A glutamate on a β-strand marks this site on a bacterial PilZ domain-containing protein. The starting nanobody meets it with a run of CDR2 backbone, while CDR3 reaches toward a neighbouring helix.

Target: MTKSRVLKRHHLIYYLEVFDLETNGLLGHLVDITTRGIKLVSKERLPLNKTFILKLMLPEGYFQEKEIHFEGKSLWSSNDINPDFFDTGFEVTSLSLEERKILRKLIEQIGFND

Starting nanobody: QVQLQESGGGLVQAGGSLRLSCAASGSTSSFNVMGWYRQAPGKEREFVATIYAGGAAYYADSVKGRFTISRDNAKNTVYLQMNSLKPEDTAVYYCAVINSLGGFSESNVDYWGQGTQVTVSS

Modelled complex:
Amino acid sequence: MTKSRVLKRHHLIYYLEVFDLETNGLLGHLVDITTRGIKLVSKERLPLNKTFILKLMLPEGYFQEKEIHFEGKSLWSSNDINPDFFDTGFEVTSLSLEERKILRKLIEQIGFND
Amino acid sequence: QVQLQESGGGLVQAGGSLRLSCAASGSTSSFNVMGWYRQAPGKEREFVATIYAGGAAYYADSVKGRFTISRDNAKNTVYLQMNSLKPEDTAVYYCAVINSLGGFSESNVDYWGQGTQVTVSS
Repeated sequence: MTKSRVLKRHHLIYYLEVFDLETNGLLGHLVDITTRGIKLVSKERLPLNKTFILKLMLPEGYFQEKEIHFEGKSLWSSNDINPDFFDTGFEVTSLSLEERKILRKLIEQIGFND
Repeated sequence: QVQLQESGGGLVQAGGSLRLSCAASGSTSSFNVMGWYRQAPGKEREFVATIYAGGAAYYADSVKGRFTISRDNAKNTVYLQMNSLKPEDTAVYYCAVINSLGGFSESNVDYWGQGTQVTVSS
């Protein structure tokens, strides 16, 4: 695995910003996404057992939509591989059919390049 | 088919309060995101508030702190408590089922109610 390939992949995932829609505050960057939830990385530890409206910014050139909003509940946190950061897992259970299609396309296009 | 029926509109003096209700009926496959929009005379319909099935809520800046959206999932009913009403809040208020793709513009609304008039007098 080359240093350049690892950095490019991390930058893509890291660049996908996730905001708290209510406050417009950055919650973190997307590092993993599945059909049941997402994982963010952040500089600060996020509150747990809190329900958010998450605003996920979509990458340009792949989607007509600029962003997607969905409800997510913070369930767990752990230290990231980089000790200066925290990982937070969110449960995502209330998605429309259209929202699921967008998240599936996101997973296929940018989530699993290796 | 989805039917949305608003109620609770009326005339109120500035500083007063009203509580709107919206009962949803018909196909129950998903009422995940429901909300309220309003249209004042001569203006475009604008977003007011939304609530997700899990209870997360979001408000337009113009109503934050004065309006509270809530829902009763067992009744498929959404409520809008409007406090500290101003003449600028005068509008027809519409209940909506929203898909939330890309935001809360009218283009993201799947179903509209018939509307209920709210008039705030000075």

The glutamate is the target's Glu71; numbering is sequential along each chain, not by an antibody scheme. All structures and binding effects here are computed, not measured. Each round modifies the reference, the best design so far.

## Round 1: N108R

N108R, in CDR3, is predicted to leave binding about the same. Neither asparagine nor arginine makes steady contact with the target, so the added charge has no evident partner. The reference stands.

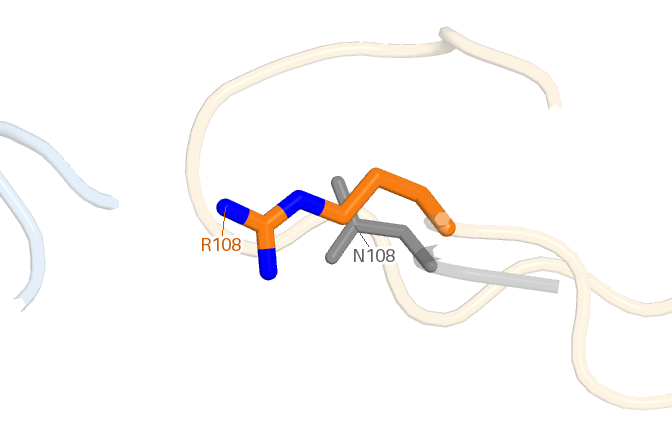
N108R, with no target residue near enough to draw; close-ups show the old side chain in gray, the new in orange and target residues in blue. The close-ups each come from a single predicted structure, whose polar contacts are dashed; a bond that most other predictions lack is treated as absent in the text.

## Round 2: Y58Q

Y58Q is predicted to weaken binding sharply. In CDR2, Tyr58 lies against the target's loop residues Leu21 and Glu22; with glutamine, no reliable binding pose emerges. A flexible amide is probably a poor substitute for a broad ring against leucine. Tyrosine stays.

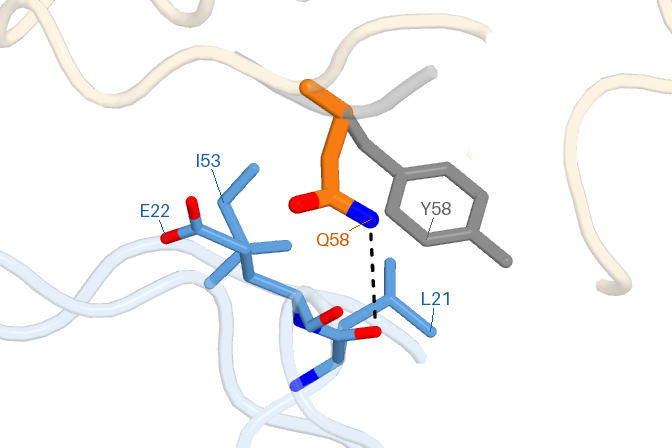
Y58Q with the target's Leu21, Glu22 and Ile53.

## Round 3: G102K

With G102K, in CDR3, the complex is predicted to be about as stable as before. Glycine grazes the target's Glu67, and lysine only brushes its Glu65. The binder's Asn99 gains a hydrogen bond to the target's Glu98, but the lysine forms no salt bridge despite the nearby acids. It is not adopted.

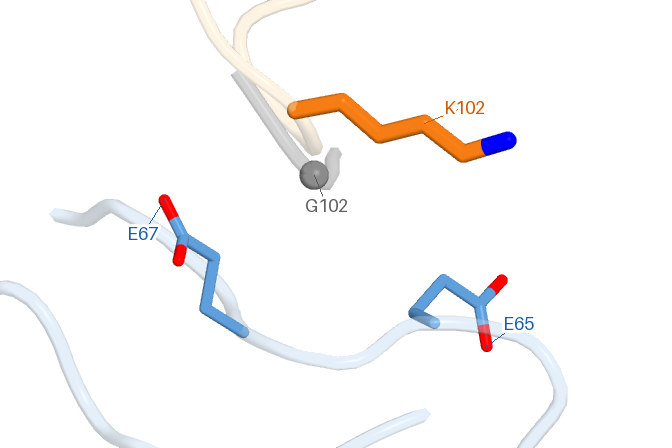
G102K with the target's Glu65 and Glu67.

## Round 4: N32R, Y58Q, G103P

Combining N32R, Y58Q and G103P gives what is expected to be a much weaker binder, with no dependable pose. In the reference, Asn32 of CDR1 hydrogen-bonds to the backbone of the target's Ser94, and Gly103 of CDR3 skims its His69. Y58Q was similarly damaging alone, so the other mutations cannot be judged. All are dropped.

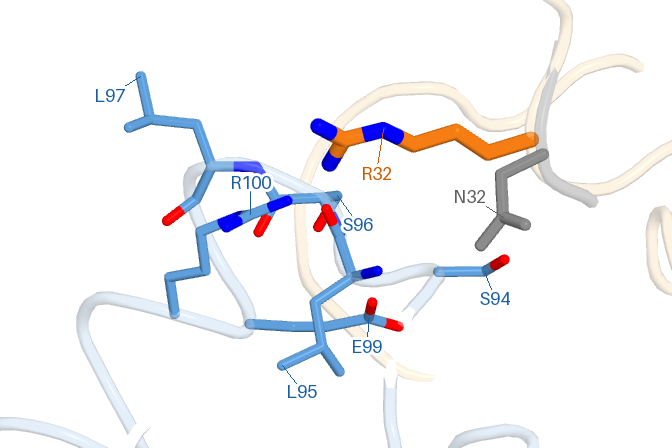
N32R, laid onto the earlier pose, with target residues including Ser94, Leu95 and Ser96.

## Round 5: Y52N

Y52N is predicted to destabilize the complex severely. The ring of Tyr52, in CDR2, covers the target's strand residues Ile53, Phe70 and Glu71. Small, polar asparagine probably cannot cover this partly hydrophobic surface, and the variant finds no convincing placement. The reference is unchanged.

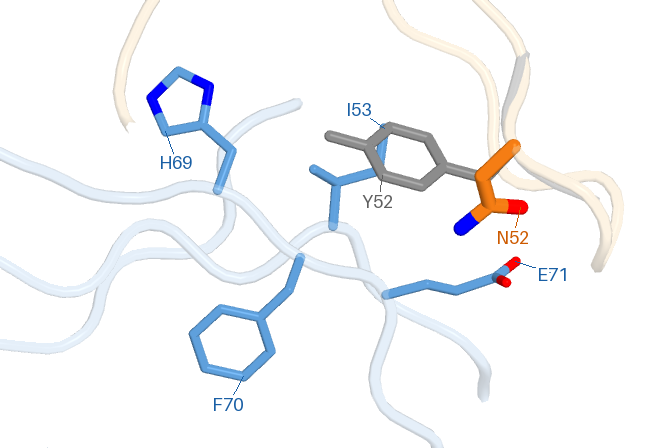
Y52N, laid onto the earlier pose, with the target's Ile53, His69, Phe70 and Glu71.

## Round 6: Y52F, A53R, L101F

Together, Y52F, A53R and L101F are predicted to strengthen binding. Phe52 keeps the tyrosine's partners and adds the target's His69, while Arg53, like the alanine before it, hardly reaches Glu71. In CDR3, Leu101 touched the target's Ile68, Glu98, Glu99 and Ile102; Phe101 keeps Ile68 and Glu99 and turns toward Leu58, Phe63 and Glu65. The binder's Gly102 backbone also gains a hydrogen bond to His69.

Broader hydrophobic packing may explain the gain, but no single mutation can be credited. All three enter the reference.

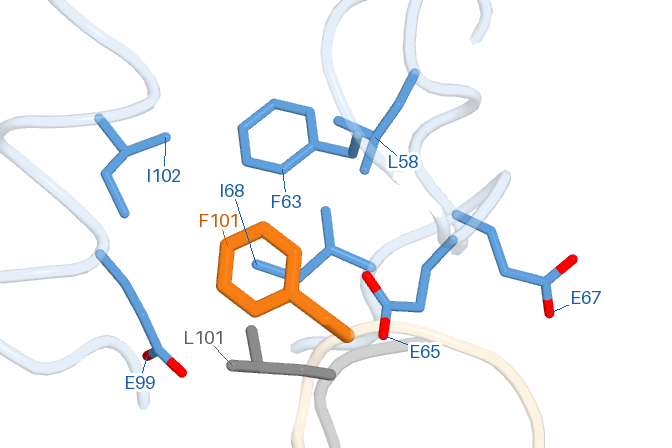
L101F with target residues including Leu58, Phe63, Ile68 and Glu99.

## Round 7: F52M, Y58F, F101L

A large loss of binding is predicted for F52M, Y58F and F101L together, and no trustworthy pose remains. They remove the ring over the target's Ile53 and Phe70, the hydroxyl of the tyrosine beside its Leu21, and the ring reaching its Leu58 and Phe63. Leucine served at 101 in the starting design, which casts suspicion on the CDR2 mutations without separating them. None is kept.

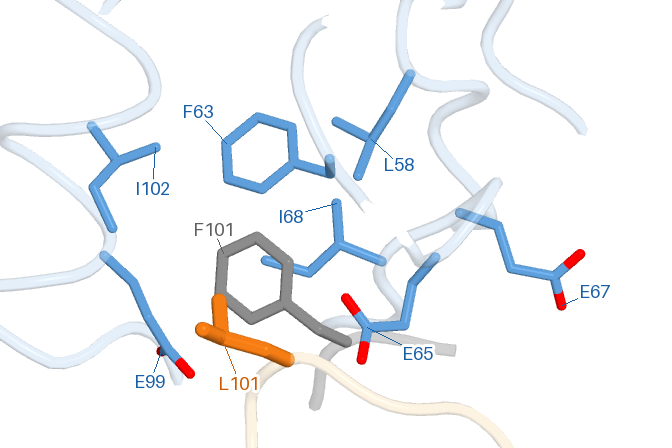
F101L, laid onto the earlier pose, with target residues including Leu58, Phe63 and Ile68.

## Round 8: S30P

S30P makes no appreciable difference to predicted binding. This CDR1 position has no lasting target contact as serine or proline, and apparently tolerates a more constrained backbone. Serine remains.

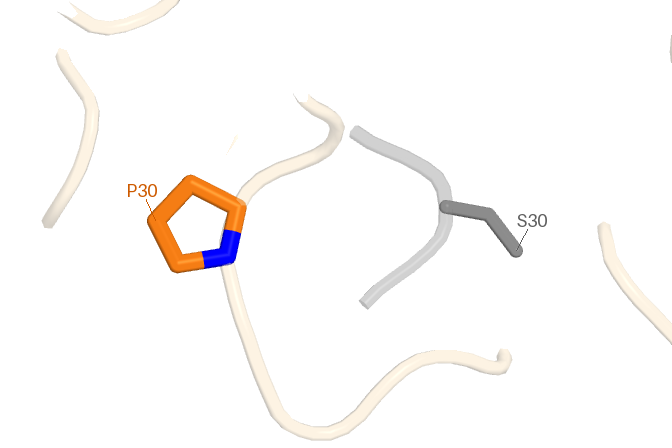
S30P, with the old binder laid onto the new pose and no target residue near enough to draw.

## Round 9: F52Y, G55T, F101L

The variant carrying F52Y, G55T and F101L is expected to be a weaker binder. Tyr52 and Leu101 resume their starting contacts, and Thr55 preserves glycine's backbone hydrogen bond to the target's Glu71. CDR3 loosens, however: Gly102 loses its hydrogen bonds to the target's Glu67 and His69, and the binder's Phe104 leaves His69.

Undoing much of round 6 could explain the decline, leaving threonine's own effect unknown. The reference holds.

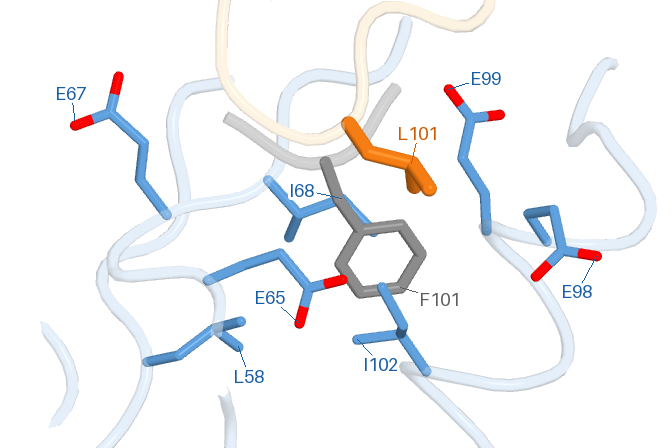
F101L with target residues including Ile68, Glu98, Glu99 and Ile102.

## Round 10: F52H, S100Q, G103S

F52H, S100Q and G103S are jointly predicted to destabilize the complex greatly, leaving its geometry uncertain. Histidine puts a polar ring where Phe52 covered the target's Ile53 and Phe70. In CDR3, Ser100 rested on the target's Ile68 and paired backbones with His69, with Gly103 close by. Either polarity at 52 or crowding of this loop could be responsible, and the set is discarded.

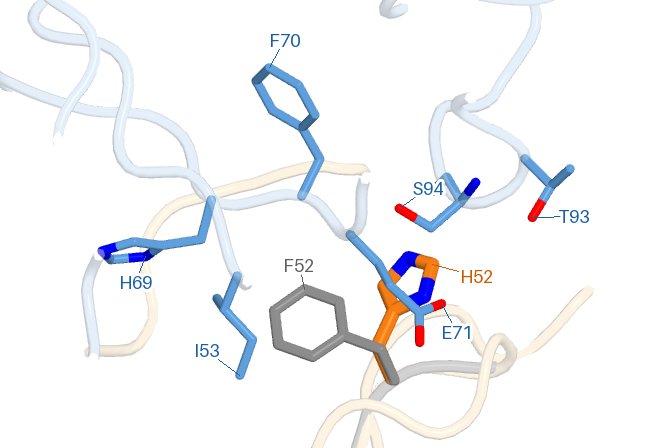
F52H, laid onto the earlier pose, with target residues including Ile53, His69, Phe70 and Glu71.

## Round 11: G102F

G102F is predicted to stabilize the complex. Glycine offered only backbone hydrogen bonds, to the target's Glu67 and His69; phenylalanine lays a ring against its Glu65, Ile68 and Ile102. The loop rearranges, with Phe101 taking over from Ser100 the backbone pairing with His69. Phe101 also leaves the target's Leu58, and Phe52 leaves His69.

Covering the isoleucines, which lysine did not do in round 3, plausibly outweighs these losses. Phe102 joins the reference.

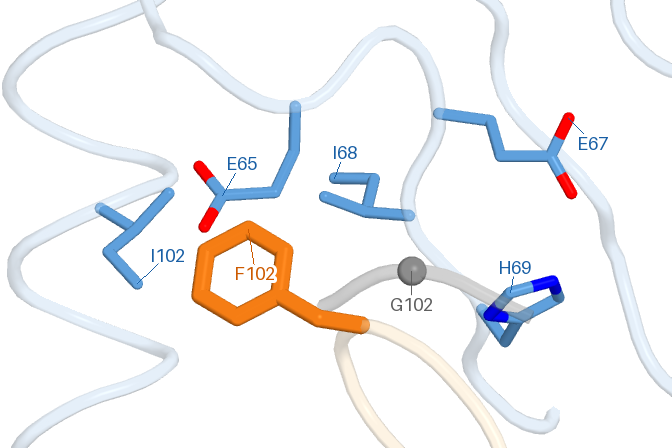
G102F with target residues including Glu65, Ile68 and Ile102.

## Round 12: G55Y

G55Y is expected to make a far weaker binder, one with no credible pose. Gly55 belongs to the CDR2 turn whose backbone hydrogen-bonds to the target's Glu71. Threonine retained that bond in round 9, so the likely problem is tyrosine's bulk rather than having any side chain at all. Glycine is retained.

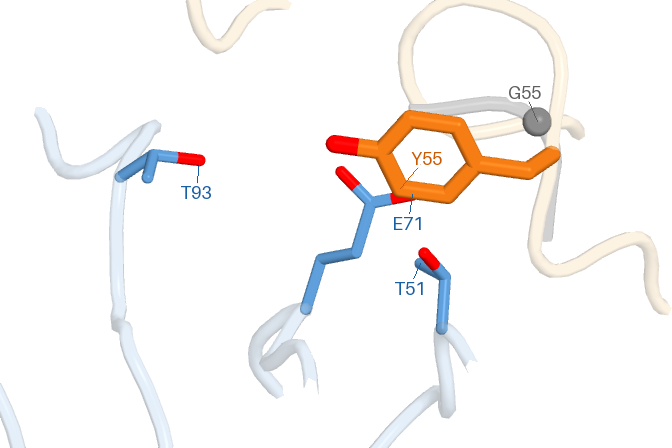
G55Y, laid onto the earlier pose, with the target's Thr51, Glu71 and Thr93.

## Round 13: N32G

Predicted binding weakens with N32G. Asn32 touches the target's Ser94 and hydrogen-bonds to its backbone, whereas glycine makes no steady contact. Phe52 also slips off the target's Phe70, and Phe101 loses a hydrogen bond to His69, suggesting that this small CDR1 contact helps seat the other loops. Asparagine stays.

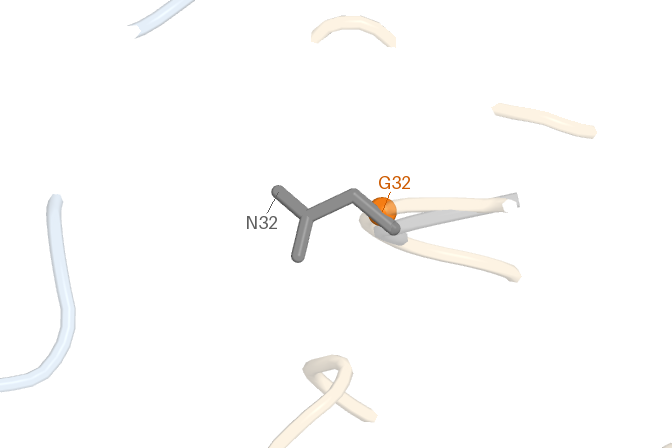
N32G, with the old binder laid onto the new pose and no target residue near enough to draw.

## Round 14: F102I

F102I is predicted to destabilize the complex. Isoleucine keeps the ring's contact with the target's Glu65 but misses Ile68 and Ile102, and the binder's Phe101 loses a hydrogen bond to His69. Hydrophobicity alone seems insufficient without the ring's reach and shape. The reference keeps Phe102.

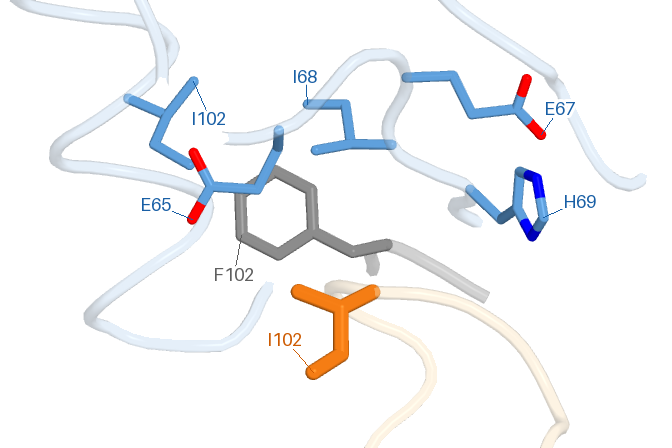
F102I with target residues including Glu65, Ile68 and Ile102.

## Round 15: F101I

F101I is expected to yield a stronger binder. Phe101 has been lying against the target's Ile68, Leu95, Glu99 and Ile102. Isoleucine keeps Ile68, Ile102 and the hydrogen bonds to His69, and reaches Leu103 in the helix. The binder's Gly54 and Ser100 gain backbone hydrogen bonds to the target's Ser94 and Glu99, respectively.

With a ring now next door, a compact branched side chain may fit better between strand and helix. This becomes the reference.

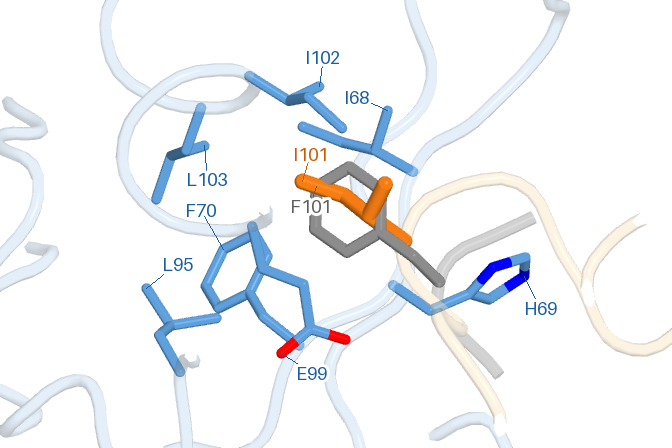
F101I with target residues including Ile68, His69, Ile102 and Leu103.

## Round 16: N99K

N99K, in CDR3, is predicted to strengthen binding. Asparagine only skirted the target's helix; lysine extends along its Glu98 and Glu99 and forms a salt bridge with Glu98. The binder's Ile101 gains packing and a hydrogen bond with Glu99, while giving up a hydrogen bond to His69.

Unlike the charges of rounds 1 and 3, this one finds a partner, which probably explains the benefit. Lys99 is carried forward.

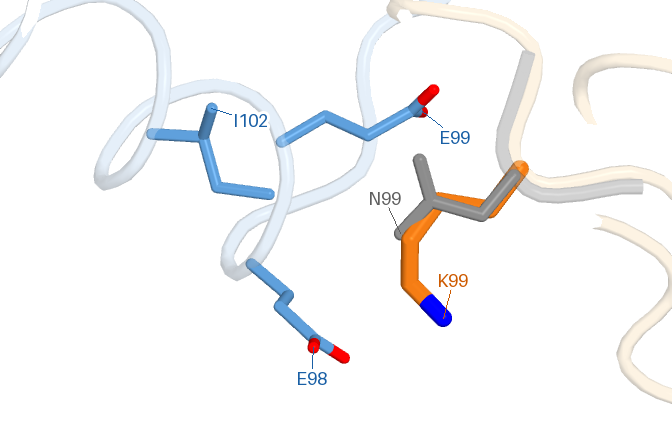
N99K with the target's Glu98, Glu99 and Ile102.

## Round 17: F102L

F102L is predicted to weaken binding substantially. Leucine still meets the target's Glu65 and Ile102 but loses Ile68, and the binder's Phe52 and Arg53 both lose contact with the target's Ser94. Both aliphatic replacements thus miss Ile68, though the contacts do not fully explain the size of this drop. Phenylalanine stays.

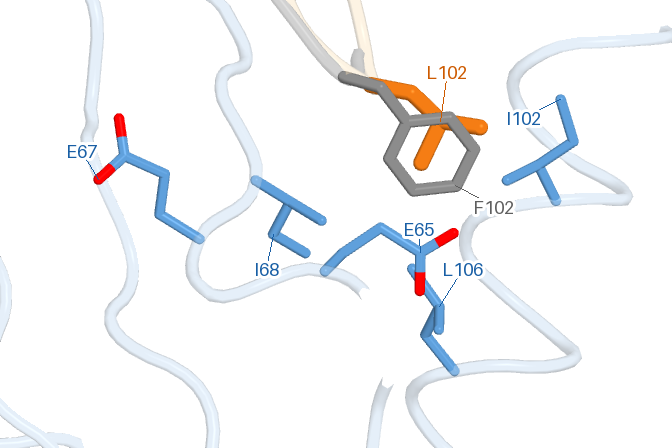
F102L with target residues including Glu65, Ile68 and Ile102.

## Round 18: K99G

With K99G, the nanobody is expected to be a weaker binder. Glycine forfeits the salt bridge to the target's Glu98 and scarcely reaches Glu99. Ser100 loses its hydrogen bond to that same Glu99, and Phe52 and Arg53 leave the target's Ser94. New hydrogen bonds from the binder's Asn32 to Ser94 and Glu99 apparently do not compensate. Lysine is kept.

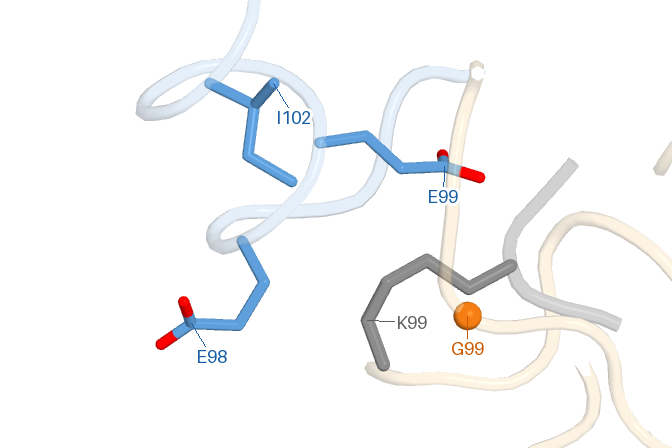
K99G with the target's Glu98, Glu99 and Ile102.

## What the target wants

The best design is the reference from round 16. It differs from the start by Y52F, A53R, N99K, L101I and G102F, and is predicted to bind far more strongly, with a confidently modelled interface.

Final nanobody: QVQLQESGGGLVQAGGSLRLSCAASGSTSSFNVMGWYRQAPGKEREFVATIFRGGAAYYADSVKGRFTISRDNAKNTVYLQMNSLKPEDTAVYYCAVIKSIFGFSESNVDYWGQGTQVTVSS

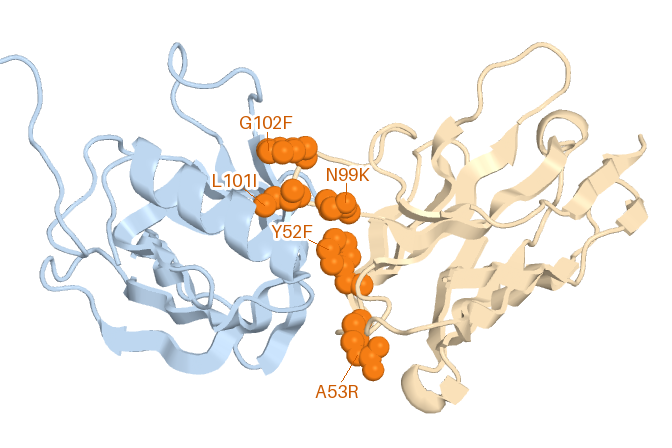
The final complex, with the target in pale blue, the binder in pale orange and the side chains that differ from the start as orange spheres.

In CDR2, the predictions favor a hydrophobic aromatic at 52 over the target's Ile53 and Phe70, tyrosine at 58 against its Leu21 and Glu22, and a compact turn at 54 to 56 offering backbone hydrogen bonds to Glu71. In CDR1, they favor keeping Asn32 beside the target's Ser94.

In CDR3, they favor lysine at 99 paired with the target's Glu98, isoleucine at 101 against its Ile68, Ile102 and Leu103, and phenylalanine at 102 spanning its Glu65, Ile68 and Ile102, with the loop's backbone bonded to His69.

They disfavor polar amides at 52 or 58, a bulky ring at 55, glycine at 32 or 99, and branched aliphatics in place of Phe102. Charges without a partner, and mutations away from the interface, bring no predicted gain.